# Editing an antibody Fv against elongation factor Ts

An antibody aimed at this site on elongation factor Ts, from Candidatus Giovannonibacteria, faced a mixed surface. Exposed phenylalanines lay among acidic and basic side chains, so covering the nonpolar patches also meant accommodating their charged neighbours. Every structure and binding outcome here was computed, and none was measured.

Target sequence, possibly a single domain: MADLSKELIQELRAKTGVSVMAIKKALDKTGGDTKKALEFLKDEASIVAAKKSDRETKAGIIQSYIHSGRIGVLVKLRCETDFVAKNEEFQTLAREIAMQIASSEAEDVRSLMNEQYIRNPSLSVSQYLKEAIGKFGENIEIAAFQKLEL

Starting Fv: VH: QVQLVQSGAEVKKPGSSVKVSCKASGGTFSDLIISWVRQAPGQGLEWMGGILPRLGITNYAQKFQGRVTITADESTSTAYMELSSLRSEDTAVYYCARLIDYDEGTSSSSPLALDIWGQGTTVTVSS VL: QSALTQPASVSASPGQSITISCTGTSSNIGAYDSVSWYQQHPGKAPKLLIFDVSRRLSGVSHRFSGSKSGNTASLTISGLQAEDEADYYCASSDEDEGGVFGTGTKVTVL

In silico complex, binder last:
């Protein structure tokens, strides 16, 4: 019981990056079913994202990604506070989005948001962003990007 | 409506550690960014770091990196700051404070827009 | 030291106006619109007055106003009153340190 529960918590934390408390709640609500727990966490992230959607995003970072010297991406990822903006996990989020853009044919943010997220094809980019909003508890938006190709 | 109440004064010897608590009431604890700021006697304010309890996301001032650990316990709505390898110059009042976050059109990007403060905890380091 | 520079003290008579400067660099005040100002009376926790350069916290007197130009922020206290006698600190986001406070200014009401 305890060892199996700990193992499941560690697995879900590795996949989602959410708190142990949130994972325990999801497992409790779903009777230990990992797949249903992931769906529960996805739904909770969407609820948090909806609550935060009108909040101003005055902070953020501009992140770059260069692929083989042939593709260059700049992305402006906004959040509410400089505290979150300077955090390594937020900067990793911005890099993941830049890498998605590098592999994408999207020409604007709206098109990008509808794409399947390459690292986790069960999510759209939009849902991936909603999960980040749920994780940080701040509104987050992809404000703009630029892409150059040789 | 958010209130922050800190643990009591501490007297410590050099080389030891201190752990100060900051209990929040009101608001949603997982959404409070809690910063720690200290003030040595007769000196100014110094930001040490902060935490977003939702995921234990922390940022530390470079001066304190490696000596400070900031944690949070969502079940008790309490944040903690632990400072190790204490020296006499660590004698100070230690404050917790939340980053401003109020409903209805007001937000701040500043990590030092701290609107609600704890009462302070005096830590004295003497041999 | 990465502290923002403030004058050590400023004094004026009741009813006068004072301005406290807060000088940083292009890595803090120059790069961010995030300046905060605090009032601290002896033995008490700091009280936030102004955030985001010029936004007054609810309940703070309109006698307090904030601004910045380049790398320097300013707090102006108009109509100086006895209870304004306190220490004042600025603070800003910083590219390298996350956040930095100013050196503090003691305001004396004559």
């Amino acid at each position: 019981m305890a060892d199996l529960s700990k193992e499941l918590i560690q697995e879900l934390r590795a996949k989602t990056g959410v708190s142990v408390m949130a994972i325990k709640k999801a497992l409790d609500k779903t009777g230990g079913d990992t797949k249903k727990a992931l769906e529960f966490l996805k739904d909770e992230a969407s609820i948090v994202a909806a609550k935060k959607s009108d909040r101003e995003t005055k902070a953020g970072i501009i992140q770059s990604y260069i692929h083989s010297g042939r593709i260059g991406v700049l992305v402006k990822l906004r959040c509410e506070t400089d505290f979150v903006a300077k955090n390594e996990e937020f900067q990793t989020l911005a890099r993941e989005i830049a890498m998605q853009i590098a592999s994408s044919e999207a020409e604007d943010v709206r098109s990008l948001m509808n794409e399947q997220y390459i690292r986790n094809p069960s999510l759209s980019v939009s849902q991936y962003l909603k999960e980040a909003i749920g994780k940080f508890g701040e509104n987050i938006e992809i404000a703009a990007f630029q892409k150059l190709e040789l | 409506q958010v209130q922050l109440v800190q643990s009591g004064a501490e007297v410590k010897k050099p080389g030891s550690s201190v752990k100060v608590s900051c209990k929040a009431s009101g608001g949603t604890f997982s959404d409070l960014i809690i910063s720690w700021v200290r003030q040595a006697p007769g000196q100014g304010l110094e930001w040490m770091g902060g935490i977003l309890p939702r995921l234990g996301i922390t940022n530390y001032a470079q001066k304190f990196q490696g000596r400070v650990t900031i944690t949070a316990d969502e079940s008790t709505s309490t944040a903690y700051m632990e400072l190790s390898s204490l020296r006499s110059e660590d004698t100070a009042v230690y404050y917790c404070a939340r980053l401003i976050d109020y409903d209805e059109g007001t937000s701040s990007s500043s990590p030092l827009a701290l609107d609600i403060w704890g009462q302070g905890t005096t830590v004295t380091v003497s041999s | 030291q990465s502290a923002l520079t403030q004058p050590a003290s400023v004094s004026a008579s009741p009813g006068q106006s004072i301005t406290i400067s807060c000088t940083g660099t292009s890595s803090n005040i120059g790069a961010y619109d995030s300046v905060s100002w605090y009032q601290q009376h002896p033995g008490k926790a700091p009280k936030l007055l102004i955030f985001d350069v010029s936004r007054r916290l609810s309940g703070v007197s309109h006698r307090f106003s904030g601004s910045k130009s380049g790398n320097t922020a300013s707090l102006t206290i108009s109509g100086l009153q006895a209870e304004d006698e306190a220490d004042y600190y600025c603070a800003s986001s910083d590219e390298d340190e996350g956040g930095v406070f100013g050196t503090g200014t003691k305001v004396t009401v004559l």

Numbering is sequential along each chain and follows no antibody scheme. At the start, heavy-chain CDR-H2 lay over target F83, N87 and F136, while CDR-H3 and the light chain met target R55, K58, D82 and K86. Each variant was built on the running best and compared with it.

## Heavy-chain L55G

Heavy-chain L55, in CDR-H2, rested against target V18, S19 and K135. Replacing it with glycine was predicted to help binding, and the variant became the running best.

Glycine only grazed target R13, G17, S19 and K135, but hydrogen bonds appeared from heavy-chain N59 to target N87 and from the heavy-chain S107 backbone to target K58. Removing the side chain may have let the loop settle more comfortably.

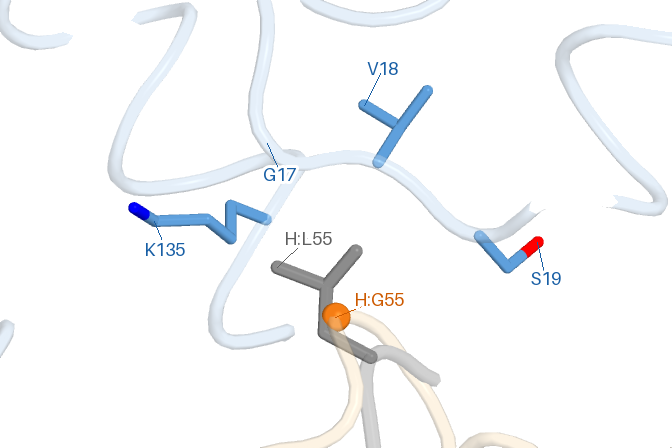
Heavy-chain L55G is shown near target G17, V18, S19 and K135, with the old side chain gray, the new one orange and target residues blue. Throughout, dashed lines are the polar contacts of just the one model drawn; the description keeps to bonds found in a majority of the models.

## Light-chain S93D

Light-chain S93, in CDR-L3, hydrogen-bonded to target D82. With aspartate there, predicted binding stayed about flat, and the edit was not kept.

The bond gave way to neighbouring negative charges, and light-chain D52 lost its salt bridge to target K58. New hydrogen bonds, including one from heavy-chain S109 to target D82, may have compensated.

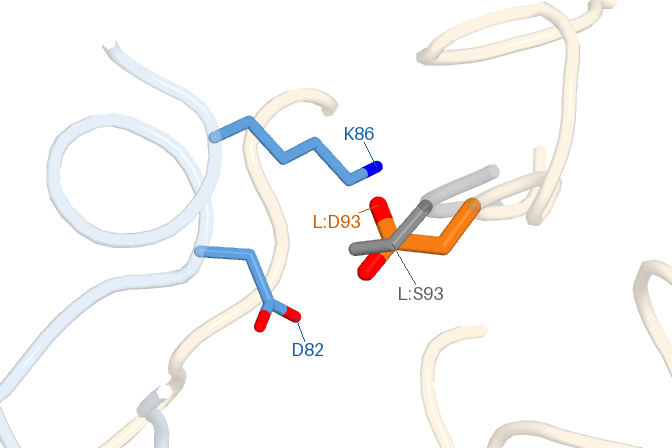
Light-chain S93D is shown with target D82 and K86.

## Heavy-chain P111I

Heavy-chain P111, in CDR-H3, made only glancing contact with target D82 and F83. With isoleucine, modelled binding improved over the running best, and the edit was carried forward.

Isoleucine sat against both residues. Better nonpolar cover of the phenylalanine probably outweighed the loss of the hydrogen bonds recently gained at heavy-chain N59 and S107.

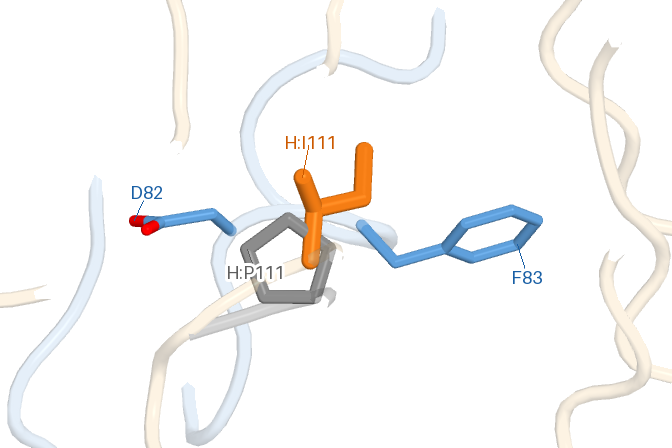
Heavy-chain P111I is shown with target D82 and F83.

## Heavy-chain S109G

Heavy-chain S109, in CDR-H3, touched target K58 and formed a backbone-to-backbone hydrogen bond with target D82. The prediction for glycine was little change in binding, so serine stayed.

The K58 contact went, but the hydrogen bond survived. Since that bond needed no side chain, the serine was probably dispensable.

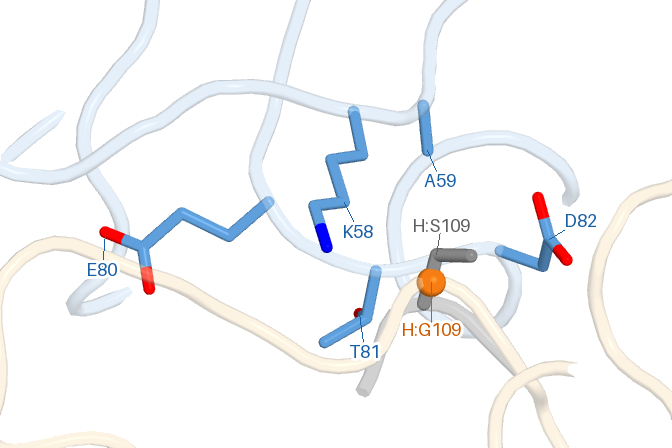
Heavy-chain S109G is shown with target K58, A59, E80, T81 and D82.

## Heavy-chain S108F+S110R

In CDR-H3, heavy-chain S108 brushed target E80 and T81, and heavy-chain S110 brushed target D82. With phenylalanine and arginine in their places, binding was expected to weaken sharply, and the pair was dropped.

Phenylalanine reached target K58, while arginine formed no salt bridge with D82. The backbone hydrogen bonds from heavy-chain S109 to target D82 and light-chain E95 to target K86 disappeared. The added bulk may have displaced the loop, though neither edit could be blamed individually.

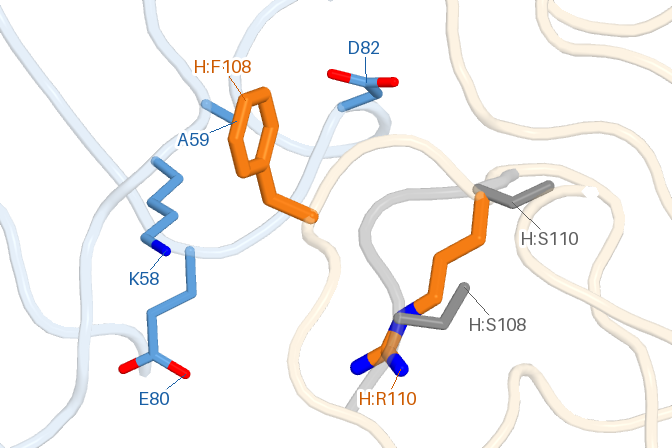
Heavy-chain S108F+S110R is shown with target K58, A59, E80 and D82, with the old binder laid onto the new pose.

## Heavy-chain G55R+I57V

In CDR-H2, heavy-chain G55 skimmed target R13, G17 and K135, and heavy-chain I57 lay against target N87 and F136. The arginine and valine variant lost to the running best on predicted affinity and was discarded.

Valine kept the isoleucine's partners. Arginine gained a salt bridge with target E89 and a backbone hydrogen bond to target R13, but brought positive charge close to R13 and K135. Repulsion or lost glycine flexibility could explain the decline, although the smaller valine may have contributed.

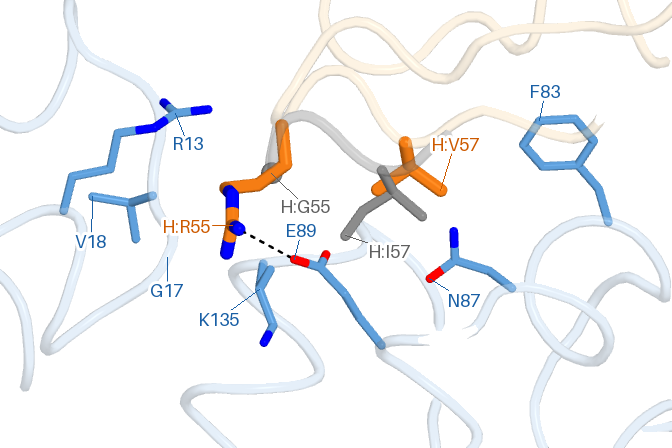
Heavy-chain G55R+I57V is shown with target R13, G17, V18, F83, N87, E89 and K135.

## Heavy-chain G50R+S110R

Heavy-chain G50, in CDR-H2, lightly touched target F83, as heavy-chain S110 did target D82. Arginine at both positions was predicted to hurt binding severely, and neither edit was kept.

The complex could not be modelled reliably, so no new contacts could be assigned. Crowding around target D82 and F83 was plausible. S110R had now appeared in both large declines, but never alone.

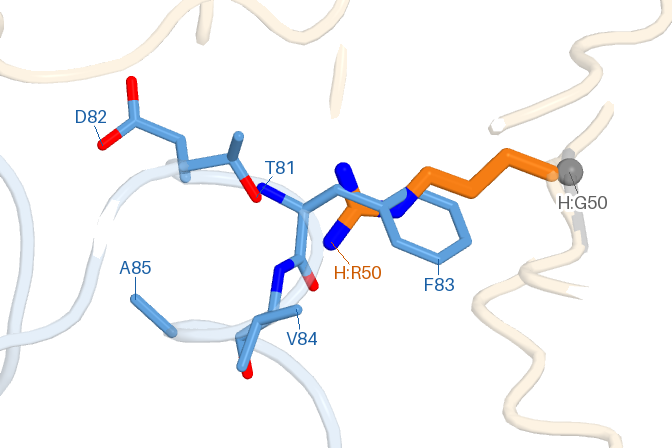
Heavy-chain G50R is shown with target T81, D82, F83, V84 and A85, with the variant laid onto the earlier design's pose.

## Heavy-chain N59Y

Heavy-chain N59, in CDR-H2, hydrogen-bonded to the backbone of target F83 and touched F83 and N87. With tyrosine, predicted binding went down, so asparagine stayed.

The ring lay against target F83 and K86, without the hydrogen bond or the N87 contact. This position probably suited a slimmer side chain able to bond to the target's polar groups.

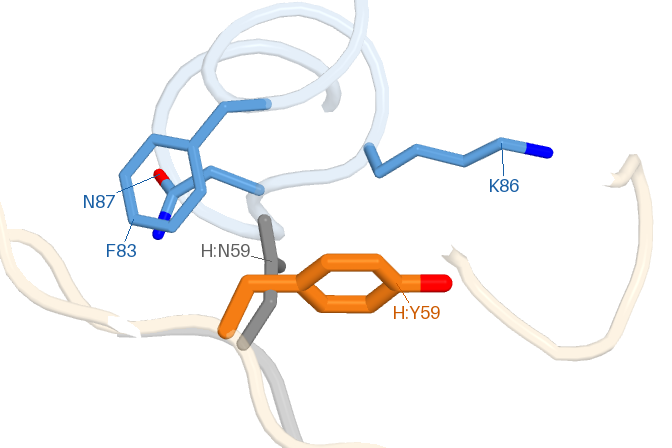
Heavy-chain N59Y is shown with target F83, K86 and N87.

## Heavy-chain I51F+I57L

In CDR-H2, heavy-chain I51 hardly reached target F83, while heavy-chain I57 met target N87 and F136. With phenylalanine and leucine, modelled binding held steady, and the running best was unchanged.

Phenylalanine remained peripheral. Leucine kept the existing partners and added target E89, suggesting that a similarly sized aliphatic residue could do the same job.

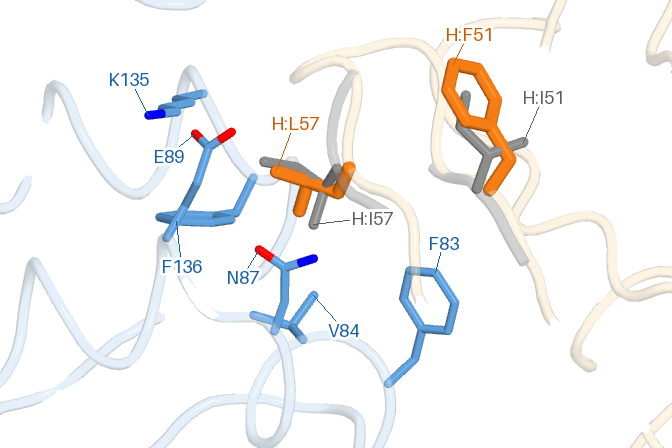
Heavy-chain I51F+I57L is shown with target F83, V84, N87, E89, K135 and F136.

## Light-chain Y32L

Light-chain Y32, in CDR-L1, leaned on target D82. For leucine, the forecast was essentially unchanged binding, and the edit was left out.

Leucine made only faint contact with D82, and light-chain E95 lost its backbone hydrogen bond to target K86. Either these contacts contributed little, or a new bond from heavy-chain Y102 to the backbone of target E56 offset them.

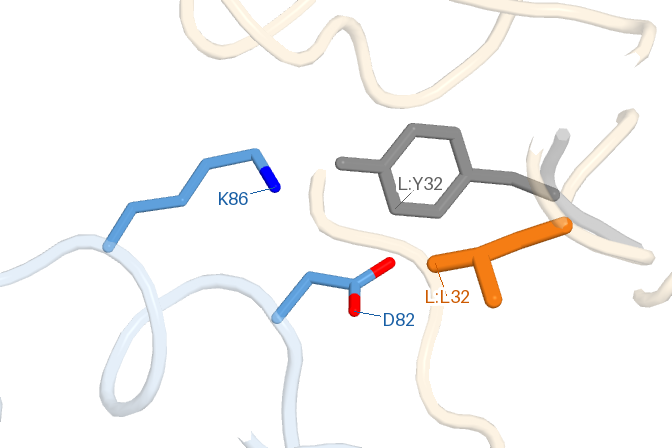
Light-chain Y32L is shown with target D82 and K86.

## Heavy-chain T58D

Heavy-chain T58, in CDR-H2, hydrogen-bonded through its backbone to target N87. With aspartate, binding was expected to persist much as before, and threonine was retained.

Aspartate made the same backbone bond, which probably explained why the side chain mattered so little.

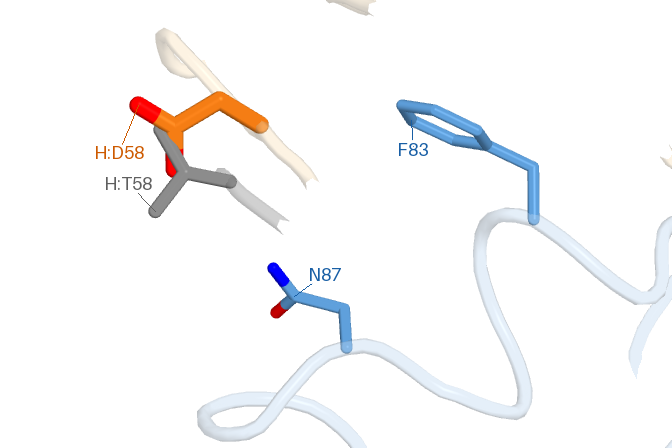
Heavy-chain T58D is shown with target F83 and N87.

## Heavy-chain N59E+Y102S

Heavy-chain N59 bonded to the backbone of target F83, and heavy-chain Y102, in CDR-H3, rested on target R55. The glutamate and serine variant tied with the running best on predicted affinity and was not adopted.

Glutamate still touched F83 but hydrogen-bonded to the backbone and side chain of target N87 instead. Serine made no lasting contact, while salt bridges formed from heavy-chain D31 to target K52 and heavy-chain D101 to target R55. Gains and losses may have cancelled.

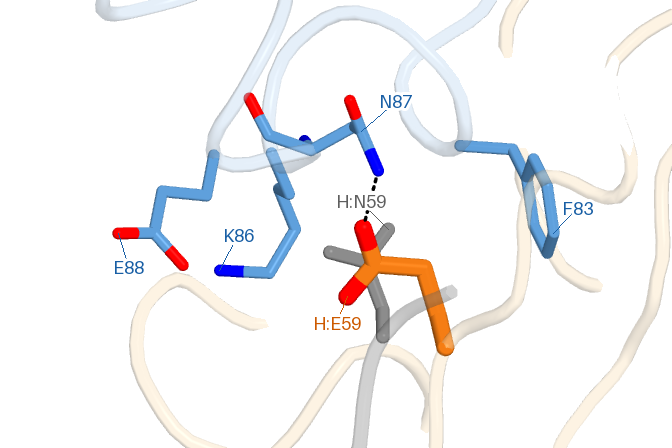
Heavy-chain N59E is shown with target F83, K86, N87 and E88.

## Heavy-chain G55P

Heavy-chain G55 sat at the fringe of target R13, G17 and K135. Proline was predicted to hurt binding, so glycine stayed.

Proline touched target K135 and F136, but heavy-chain L52 lost contact with F136 and heavy-chain R54 with K135. Its rigid ring probably reshaped the loop. Together with the leucine and arginine results, this suggested that the position benefited from being small and flexible.

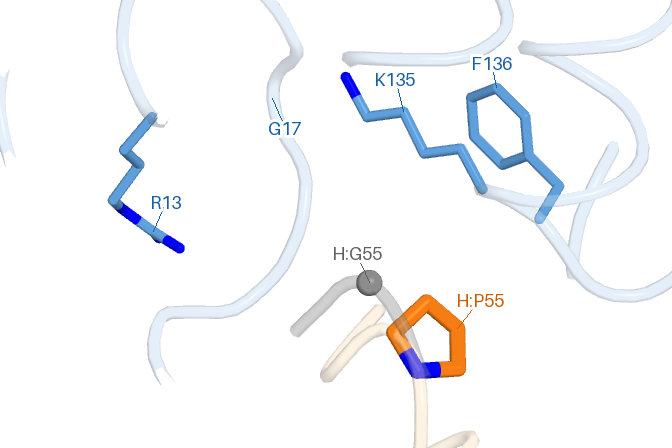
Heavy-chain G55P is shown with target R13, G17, K135 and F136.

## Heavy-chain I111Y

Heavy-chain I111 covered target D82 and F83. With tyrosine, predicted binding stayed roughly level, and isoleucine was kept.

Tyrosine covered both and reached target K86, while light-chain D94 lost its backbone hydrogen bond to that lysine. Either an aliphatic or an aromatic side chain apparently filled this space better than proline had.

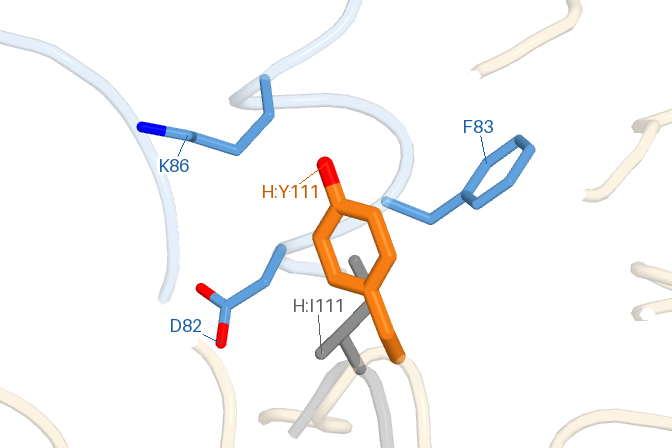
Heavy-chain I111Y is shown with target D82, F83 and K86.

## Light-chain G98D

Light-chain G98, in CDR-L3, just reached target K86. With aspartate, modelled binding was about equal to that of the running best, and the edit was set aside.

Aspartate touched the lysine without forming a salt bridge. Hydrogen bonds also appeared from the heavy chain to target E56 and N87, and the contacts did not explain why these brought no gain.

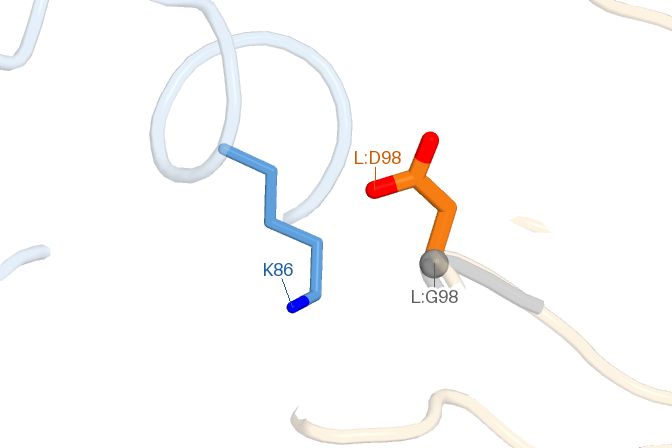
Light-chain G98D is shown with target K86.

## Heavy-chain L52K + light-chain R55K

Heavy-chain L52, in CDR-H2, lay against target F136, and light-chain R55, in CDR-L2, sat near the like-charged target K58. Lysine at both positions was predicted to give better binding, and the pair joined the running best.

Heavy-chain K52 hydrogen-bonded to the backbones of target F136 and G137 and formed a salt bridge with target E138. Its amine was well suited to backbone carbonyls at a helix end beside an acid. Light-chain K55 remained close to target K58. The heavy-chain edit looked the likelier cause, but no variant separated them.

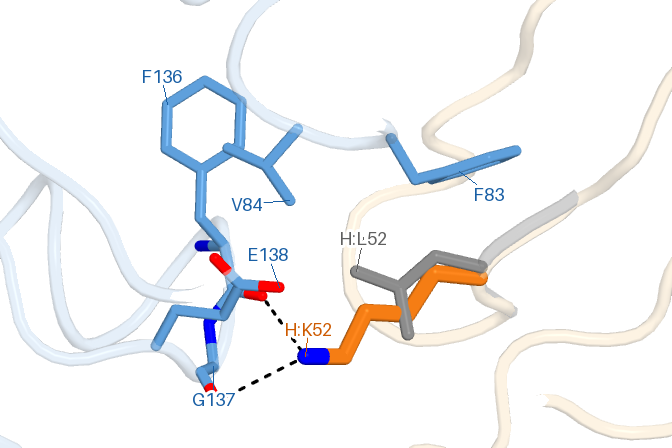
Heavy-chain L52K is shown with target F83, V84, F136, G137 and E138.

## Heavy-chain S30R + light-chain S93D

Heavy-chain S30, in CDR-H1, grazed target S19, and light-chain S93 hydrogen-bonded to target D82. With arginine and aspartate, binding was expected to remain about the same, and neither edit was kept.

Arginine found no stable partner, and aspartate again put negative charge beside D82. New hydrogen bonds from heavy-chain R54 to the backbone of target G134 and light-chain Y32 to target K86 may have balanced that cost.

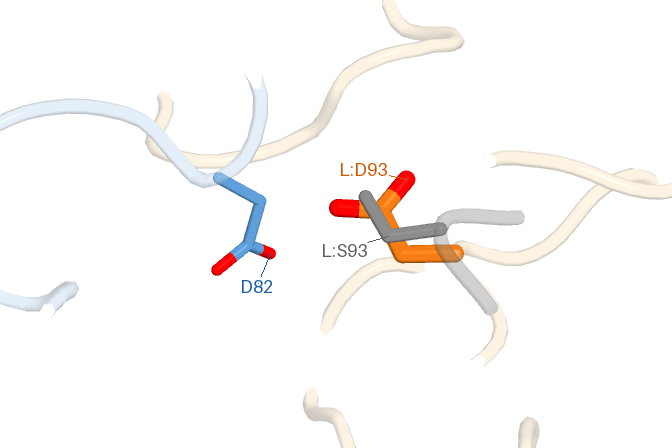
Light-chain S93D is shown with target D82.

## The final design

The best design overall carried heavy-chain L52K+L55G+P111I and light-chain R55K. It was predicted to bind far better than the starting Fv, with moderate confidence in the modelled interface.

Final Fv: VH: QVQLVQSGAEVKKPGSSVKVSCKASGGTFSDLIISWVRQAPGQGLEWMGGIKPRGGITNYAQKFQGRVTITADESTSTAYMELSSLRSEDTAVYYCARLIDYDEGTSSSSILALDIWGQGTTVTVSS VL: QSALTQPASVSASPGQSITISCTGTSSNIGAYDSVSWYQQHPGKAPKLLIFDVSKRLSGVSHRFSGSKSGNTASLTISGLQAEDEADYYCASSDEDEGGVFGTGTKVTVL

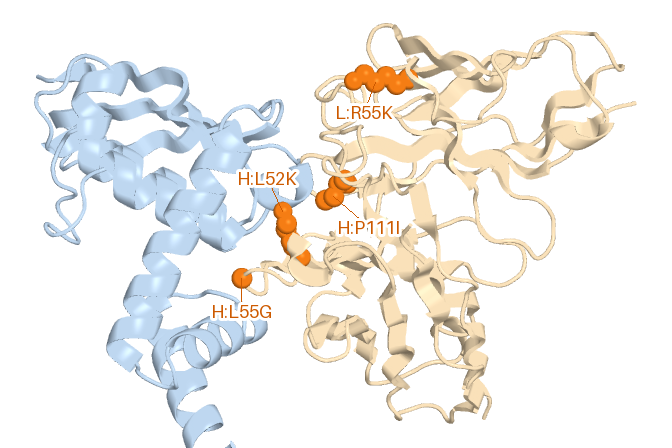
The whole final complex is shown with the target pale blue, the binder pale orange and the side chains that differ from the start as orange spheres.

## What this target wants from a binder

The predictions favored nonpolar cover around target F83, supplied by heavy-chain I33 and by isoleucine or tyrosine at heavy-chain 111. Near target F136, they favored an aliphatic residue at heavy-chain 57 and a flexible glycine at heavy-chain 55. Lysine at heavy-chain 52 suited the target's F136–E138 stretch, though it was tested only alongside light-chain R55K.

Heavy-chain 59 appeared to need a slim hydrogen-bonding side chain beside target F83 and N87. Heavy-chain 58 and 109 bonded to target N87 and D82 through their backbones and tolerated the substitutions tried. Light-chain D94 and E95 met target K86 through their backbones too.

The predictions argued against leucine, proline and probably arginine at heavy-chain 55, and against tyrosine at heavy-chain 59. They most strongly disfavored paired bulky replacements of the small heavy-chain residues at 50, 108 and 110, beside the target's E80–F83 segment. Extra contacts alone did not reliably improve predicted binding.